# Fitting a minibinder to a Fis family regulator

One arginine on a helix of our target touches both the first and third helices of the starting binder. The target is a Fis family transcriptional regulator from Burkholderiaceae, possibly just one domain of it, and the binder has 67 residues.

Target: MPGKSRTRKHTPPAMSPLLRALTFSRAAHEPITQAMLLQCYTGLDAFRRGRGSRELFTTLERQLLIAEELCRLGYHPDDIADVQEAHAAMMHIDAAEKETGVWVMGDADYAWVCVAFKLFGRQLSVASLEGIAKAEARMVEGLLSAKRRIASAEVAT

Starting binder: MKIKWSEWFLDIFMRQVNENGDKFSDFDDDDDTGDDILELYAEAVEAVEDNSDEDSIILLIILLLFF

The two are predicted to dock like this:
């Protein structure tokens, strides 16, 4: 009887015990983390080749936000500044697209994003899927807080 | 600061999620699809943070790979 199922939530019905055990097994960790890294590198390559898009931009920045939260959870925490430089690079790319209509990543921006994704790869090699999900949860909390602040500011005006 | 990046990214994220939702939905063409997805995230996040719910962890990993 592998894994312990604890279904006490209002969420949709639980996945099968076998699928749950496979997801948390060491054997499932590498395919999932390799898929995450593949998203990063294919998106980065697309931007360098002038084939960037808002969909790819959103994916890359979400991954950088998760990397930042992984730093805060203790996964290579001393490297958080490299992630923050990559965020600044992404803001620069977005600003340029608003002016030109084209998603292009310049050499300096590319270098910073590459540094951050190499860090992300090191984080994924040691973080459990639970740790990755917790980092994602903290990123989403930031978005929910921003949404509440914007809603509150609109009422107060 | 984290607040500035969250506000900036929220706008981009919601626009992209709404665009994806329009592609999926033939029954409902109004603009509340992004709010529904963010509510799904919020429920999963709460379950993960309160008691490390395994089903919600799996959901978050799935959402990460697709969004």
């Amino acid at each position: 009887m592998p894994g312990k199922s604890r279904t006490r939530k209002h969420t949709p019905p639980a996945m099968s015990p076998l699928l749950r055990a496979l997801t948390f097994s060491r054997a499932a960790h590498e395919p999932i983390t390799q898929a995450m890294l593949l998203q990063c590198y294919t998106g980065l390559d697309a931007f360098r080749r002038g084939r960037g898009s808002r969909e790819l931009f959103t994916t890359l920045e979400r991954q950088l936000l998760i990397a930042e939260e992984l730093c805060r959870l203790g996964y290579h925490p001393d490297d958080i500044a490299d992630v923050q430089e990559a965020h600044a690079a992404m803001m620069h790319i977005d600003a340029a697209e608003k002016e030109t209509g084209v998603w292009v990543m310049g050499d300096a921006d590319y270098a910073w994003v590459c540094v951050a994704f190499k860090l992300f790869g090191r984080q994924l090699s040691v973080a459990s899927l639970e740790g990755i999900a917790k980092a994602e949860a903290r990123m989403v909390e930031g978005l929910l807080s921003a949404k509440r602040r914007i809603a509150s500011a609109e009422v107060a005006t | 600061m984290k607040i500035k990046w969250s506000e900036w990214f929220l706008d981009i994220f919601m626009r992209q999620v709404n665009e994806n939702g329009d592609k999926f939905s033939d029954f409902d063409d109004d603009d509340d699809t992004g709010d529904d997805i963010l509510e799904l995230y919020a429920e999963a996040v709460e379950a993960v943070e309160d008691n490390s719910d395994e089903d919600s962890i799996i959901l978050l990993i799935i959402l990460l790979l697709f969004f």

All structures and binding outcomes here are computed predictions, not measurements. Every replacement is made in the binder, on the best design so far.

## 1. Position 65

Does L to Q at position 65 leave binding unchanged? This third-helix leucine rests on target A35 and M36, its backbone hydrogen-bonded to target Q39.

Yes, predicted binding is about the same, and the starting design stays. The pose shifts and the glutamine only grazes the target, but new packing by binder I61 and L64 may compensate.

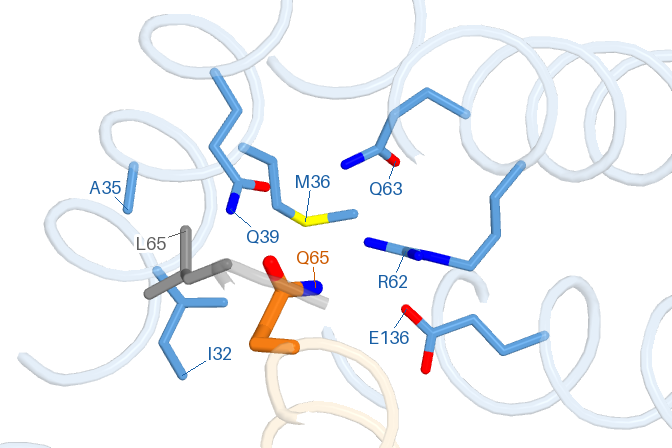
L to Q at position 65 near target M36, Q39 and R62, with the old side chain gray, the new one orange and target residues blue. In every panel, a dashed line is a polar contact in that particular model; the text follows the consensus of the predictions, so the two can differ.

## 2. Positions 5 and 35

What do W to L at position 5 and D to W at position 35 do? First-helix W5 lies against target Q84, H87 and M91, and second-helix D35 forms a salt bridge with target K147.

Nothing notable: predicted binding holds steady, and neither is kept. The leucine meets target L65 and H87, while the new tryptophan leans on target K147, perhaps offsetting the lost bridge.

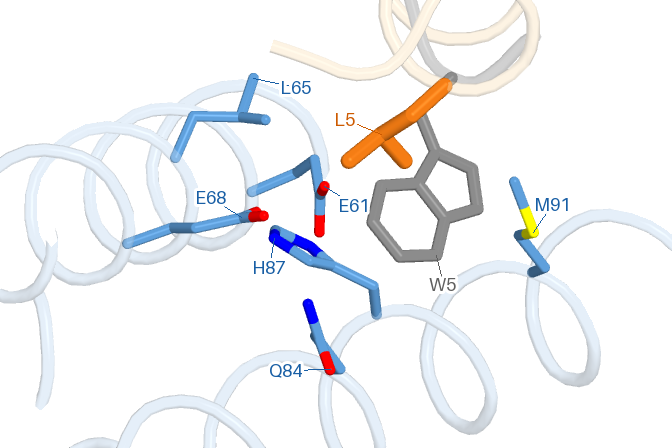
W to L at position 5, with target L65, Q84, H87 and M91.

## 3. Position 8

Would W to F at position 8 hurt? The first-helix tryptophan touches target F57, E61, M90 and M91 and hydrogen-bonds to target D94.

No, it likely has no real effect, and it is not adopted. Phenylalanine keeps the same neighbors without the hydrogen bond, suggesting that packing matters more here.

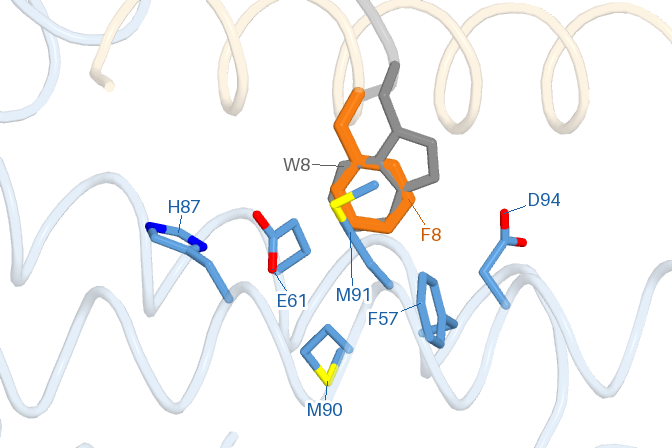
W to F at position 8, with target F57, M90, M91 and D94.

## 4. Position 55

Does D to E at position 55 leave binding unchanged? The third-helix aspartate pairs with target R20.

Yes, the prediction hardly moves, so D55 stays. The glutamate finds no lasting partner, which suggests the bridge contributes little.

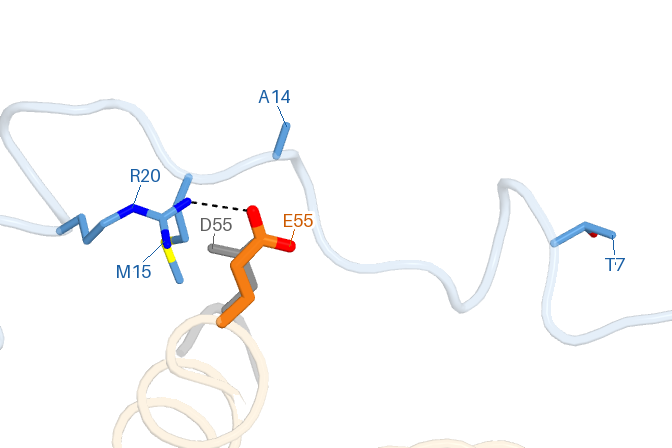
D to E at position 55, with target M15 and R20.

## 5. Position 20

What does N to K at position 20 do? This loop asparagine has no regular contact with the target.

Predicted binding holds steady, and we keep the asparagine. Lysine gains a salt bridge with target E55, but exposed charge pairs compete with water and may be worth little.

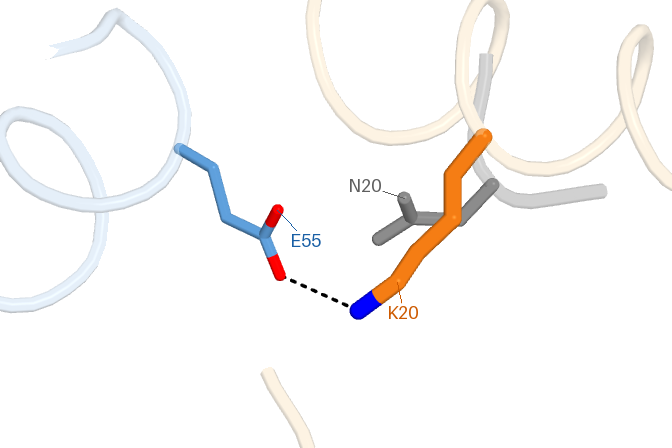
N to K at position 20, with target E55.

## 6. Positions 9 and 52

Would F to W at position 9, with S to N at position 52, hurt? First-helix F9 nestles among target T58, E61, R62, L65 and L143, and loop residue S52 hydrogen-bonds to target E130.

No, little effect is expected, and neither carries forward. Tryptophan retains those contacts and adds target M139, while asparagine bonds to target E130 and K134. The pocket apparently has room for a larger ring.

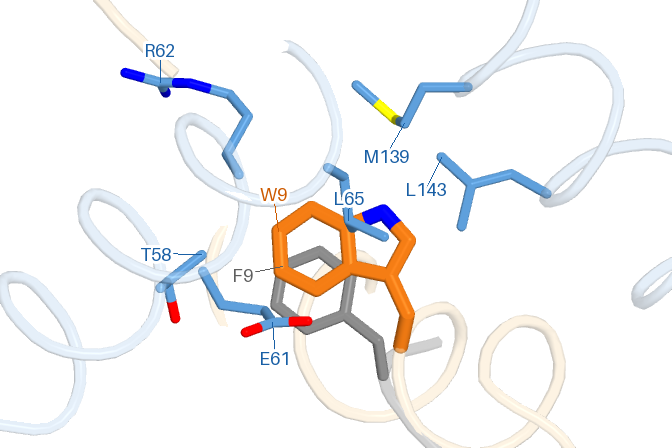
F to W at position 9, with target R62, L65, M139 and L143.

## 7. Position 3

Does I to M at position 3 leave binding unchanged? The first-helix isoleucine just brushes target R149.

Yes, the model sees about the same binding, and I3 remains. Methionine makes no stable contact, and there was probably little to lose.

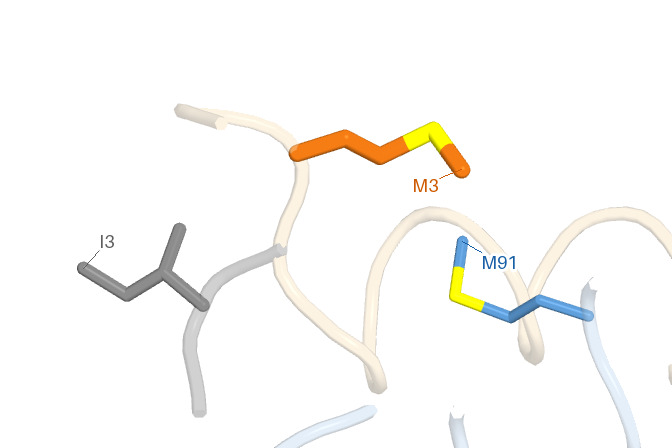
I to M at position 3, with target M91 and the old binder laid onto the new pose.

## 8. Positions 12 and 64

What do I to L at position 12 and L to V at position 64 do? First-helix I12 touches target R54 and F57. Third-helix L64 contacts target M36, R62, I66 and E136, with a backbone hydrogen bond to that arginine.

They strengthen predicted binding, and both enter the best design so far. L12 keeps target F57, and V64 keeps target R62 and E136. Binder L60 gains target A137, and binder I61 gains target L129 and E136. The smaller valine may let its helix settle better, but we cannot credit either replacement alone.

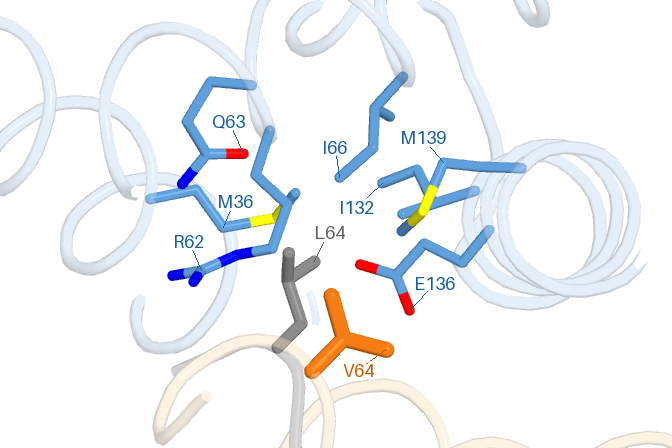
L to V at position 64, with target M36, R62, I66 and E136.

## 9. Position 9

Would F to Q at position 9 hurt? The ring occupies the pocket between target T58, E61, R62, L65 and L143.

Yes, it is predicted to hurt badly, so F9 stays. Glutamine offers only a hydrogen bond to target E61, probably poor payment for the lost hydrophobic packing.

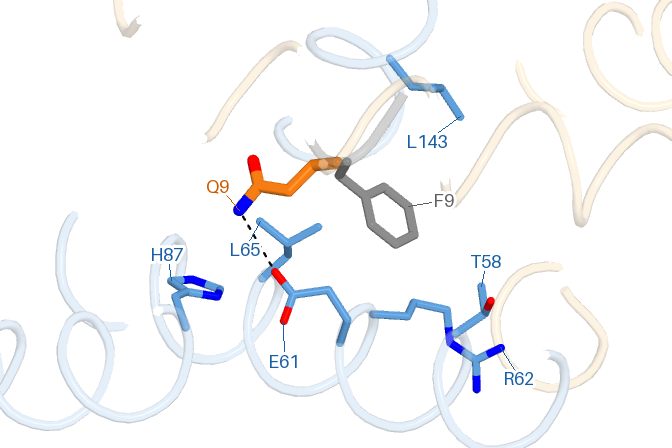
F to Q at position 9, with target E61, R62, L65 and L143.

## 10. Position 58

Does I to D at position 58 leave binding unchanged? This third-helix isoleucine now only skims target I32.

No, predicted binding goes down, and we keep I58. Aspartate lies loosely near target T23, R26 and L129. The contacts explain little, though aspartate's poor helix-forming tendency may contribute.

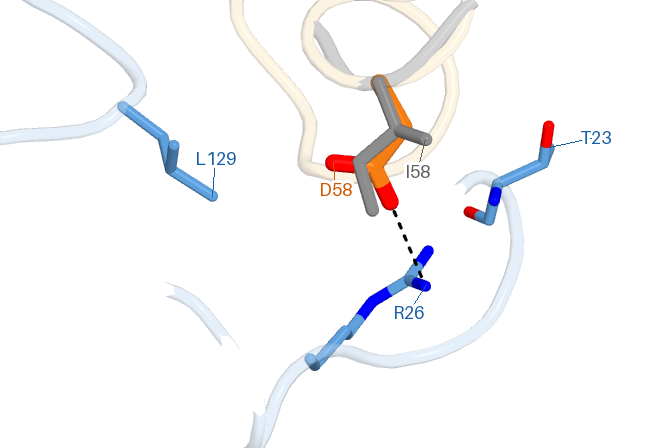
I to D at position 58, with target T23, R26 and L129 and the old binder laid onto the new pose.

## 11. Positions 9 and 61

What do F to L at position 9 and I to Q at position 61 do? F9 fills its pocket beside target R62 and L143, while third-helix I61 sits against target L129, I132, A133 and E136.

They greatly weaken predicted binding and are dropped. The model cannot place the binder reliably. Losing a ring at one site or adding polarity at the other could be responsible.

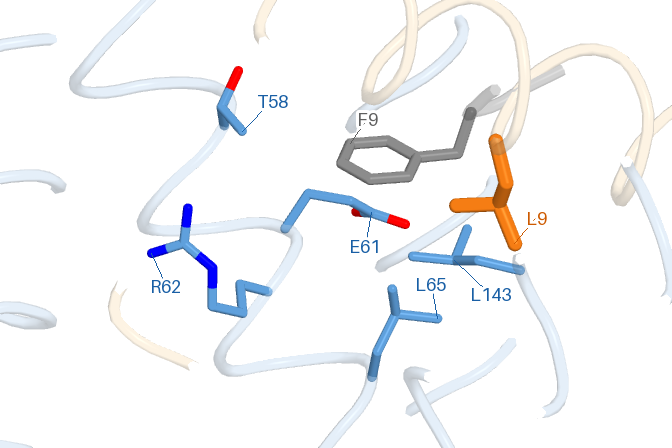
F to L at position 9, with target R62, L65 and L143.

## 12. Position 64

Would V to D at position 64 hurt? Valine touches target R62 and E136, its backbone bonded to the arginine.

Yes, a large loss is predicted, and V64 stays. No trustworthy pose emerges. Leucine and valine both fit here, whereas aspartate would plausibly bury a negative charge beside target E136.

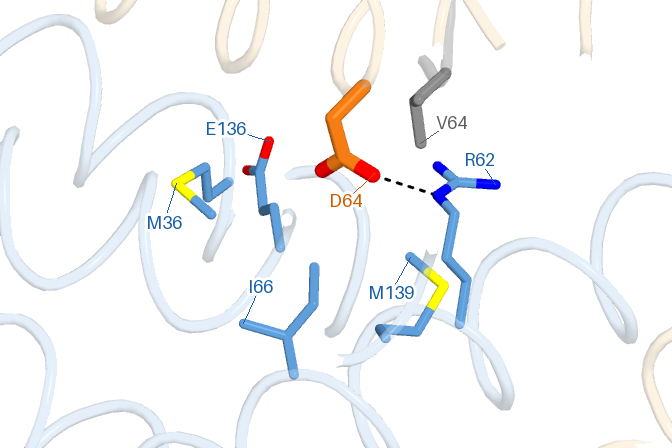
V to D at position 64, with target R62, I66 and E136.

## 13. Position 61

Does I to R at position 61 leave binding unchanged? The isoleucine is tucked against target L129, I132, A133 and E136.

No, predicted binding falls sharply, so I61 remains. The binder's placement becomes uncertain. Even with a glutamate nearby, this mostly nonpolar patch seems unsuited to a long, charged side chain.

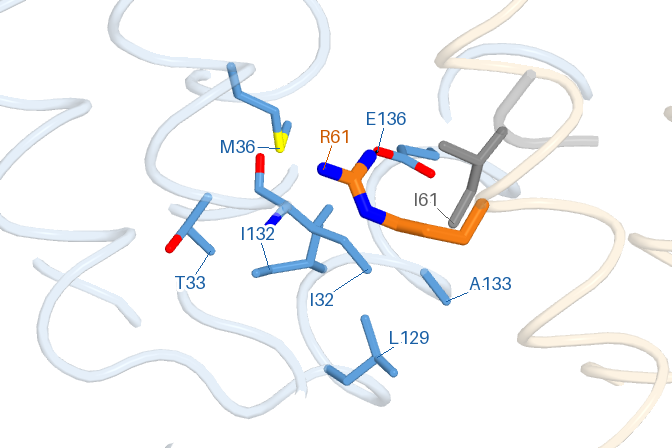
I to R at position 61, with target L129, I132, A133 and E136.

## 14. Position 42

What does A to K at position 42 do? This second-helix alanine makes only faint contact with target V140 and L144.

It weakens predicted binding greatly and is discarded. Lysine presses on target L144, and binder L65 loses its backbone bond to target R62. A bulky charge may crowd this nonpolar face, though the contacts hardly explain so large a drop.

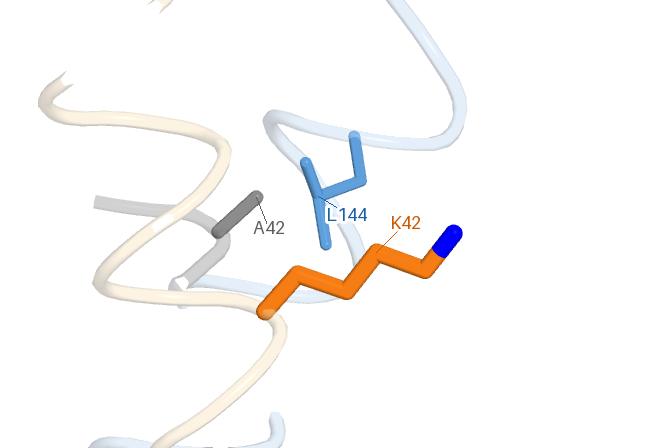
A to K at position 42, with target L144.

## 15. Position 65

Would L to Q at position 65 hurt, with L12 and V64 now present? The leucine contacts target A35, M36 and Q39, with backbone bonds to target Q39 and R62.

No, it should actually help, by the prediction, and it joins the best design so far. Glutamine keeps target M36 and the backbone bond to target R62, and its side chain hydrogen-bonds to target Q39, Q63 and E136. The intervening replacements probably position it to reach partners it only grazed in design 1.

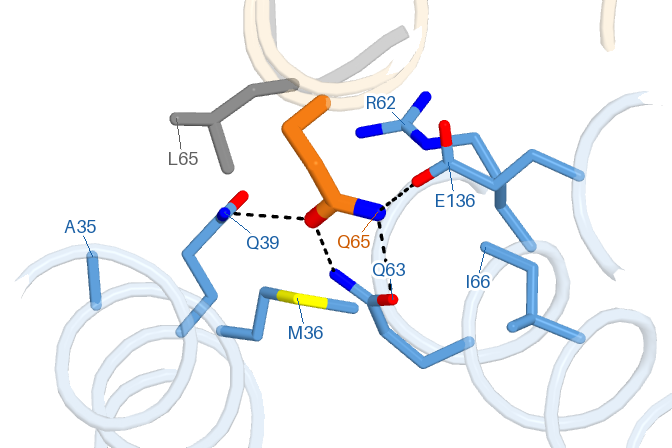
L to Q at position 65, with target M36, Q39, Q63 and E136.

## 16. Positions 5 and 35

Do W to P at position 5 and D to E at position 35 leave binding unchanged? W5 hydrogen-bonds to target Q84 and covers target H87 and M91, while D35 pairs with target K147.

No, predicted binding goes down, and neither is kept. Proline touches only target H87, and glutamate meets target K147 without a salt bridge. Design 2 tolerated losing that bridge, so proline's small size or helix distortion is the likelier, though unproven, cause.

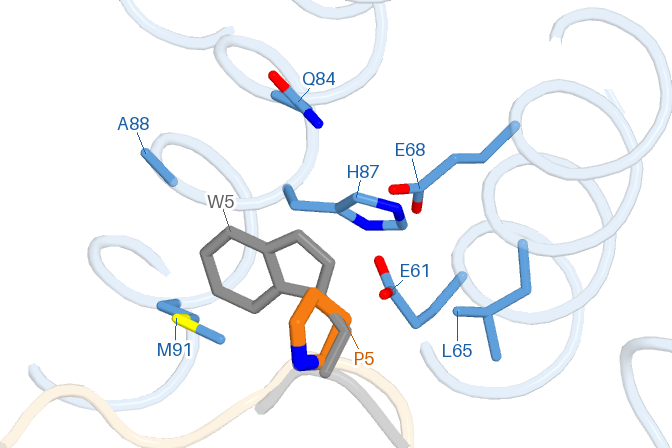
W to P at position 5, with target Q84, H87 and M91.

## 17. Position 8

What does W to F at position 8 do in this background? Tryptophan still touches target F57, E61, M90 and M91 and bonds to target D94.

It strengthens predicted binding and is carried forward. Phenylalanine keeps the packing without the bond, as in design 3. This time binder K2 also pairs with target E69, and binder I3 reaches target R149. The smaller ring may let the first helix seat better in this background.

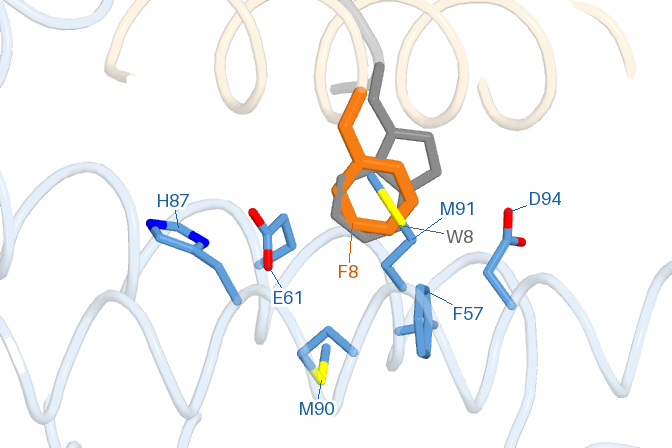
W to F at position 8, with target F57, M90, M91 and D94.

## 18. Position 45

Would V to A at position 45 hurt? The second-helix valine rests on target A137 and V140.

Yes, it is predicted to hurt, and V45 stays. Alanine touches the same residues, but presumably fills the space less well.

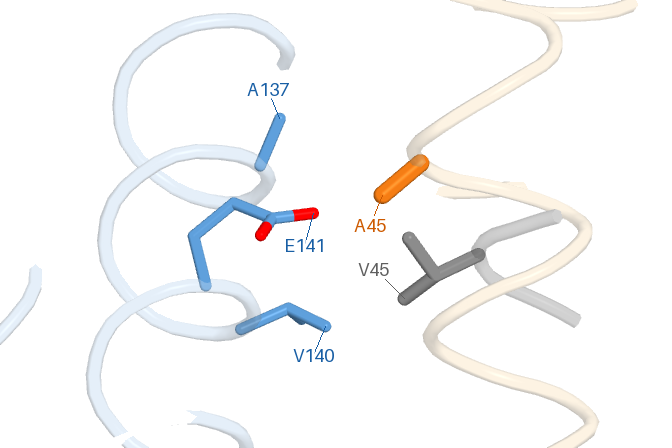
V to A at position 45, with target A137, V140 and E141.

## What the target wants

Design 17 is the best overall, with a confidently modelled interface and far better predicted binding than the start. It carries W to F at position 8, I to L at position 12, L to V at position 64 and L to Q at position 65.

Final binder: MKIKWSEFFLDLFMRQVNENGDKFSDFDDDDDTGDDILELYAEAVEAVEDNSDEDSIILLIILVQFF

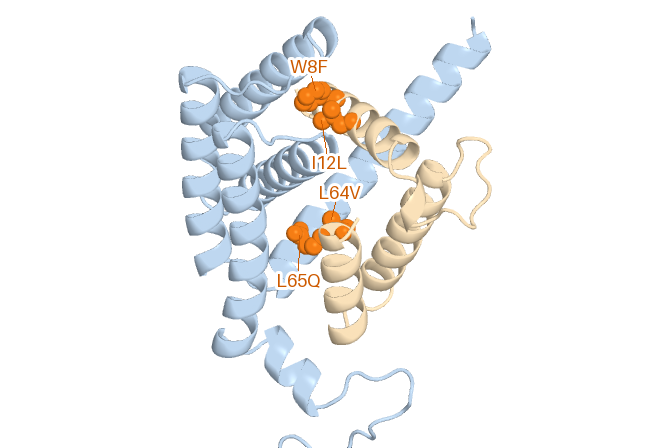
The final complex, with the target pale blue, the binder pale orange and side chains that differ from the start as orange spheres.

On the binder's first helix, the predictions favor an aromatic ring at position 9 beside target R62 and L143, phenylalanine at 8 against target F57, M90 and M91, and sizable nonpolar residues at 5 and 12. On the second, they favor alanine at 42 and valine at 45, facing the surface around target V140.

On the third helix, they favor isoleucine at 61 against target L129, I132 and A133, a compact nonpolar residue at 64, and glutamine at 65 bonding to target Q63 and E136. The gains at 8 and 65 appear only after other replacements, so a neutral change can deserve another look.

The predictions argue against glutamine at binder position 9, the charged residues tried at 42, 58, 61 and 64, alanine at 45, and probably proline at 5. Making or breaking an outlying salt bridge, as at 20 or 55, seems to count for much less than keeping the nonpolar contacts snug.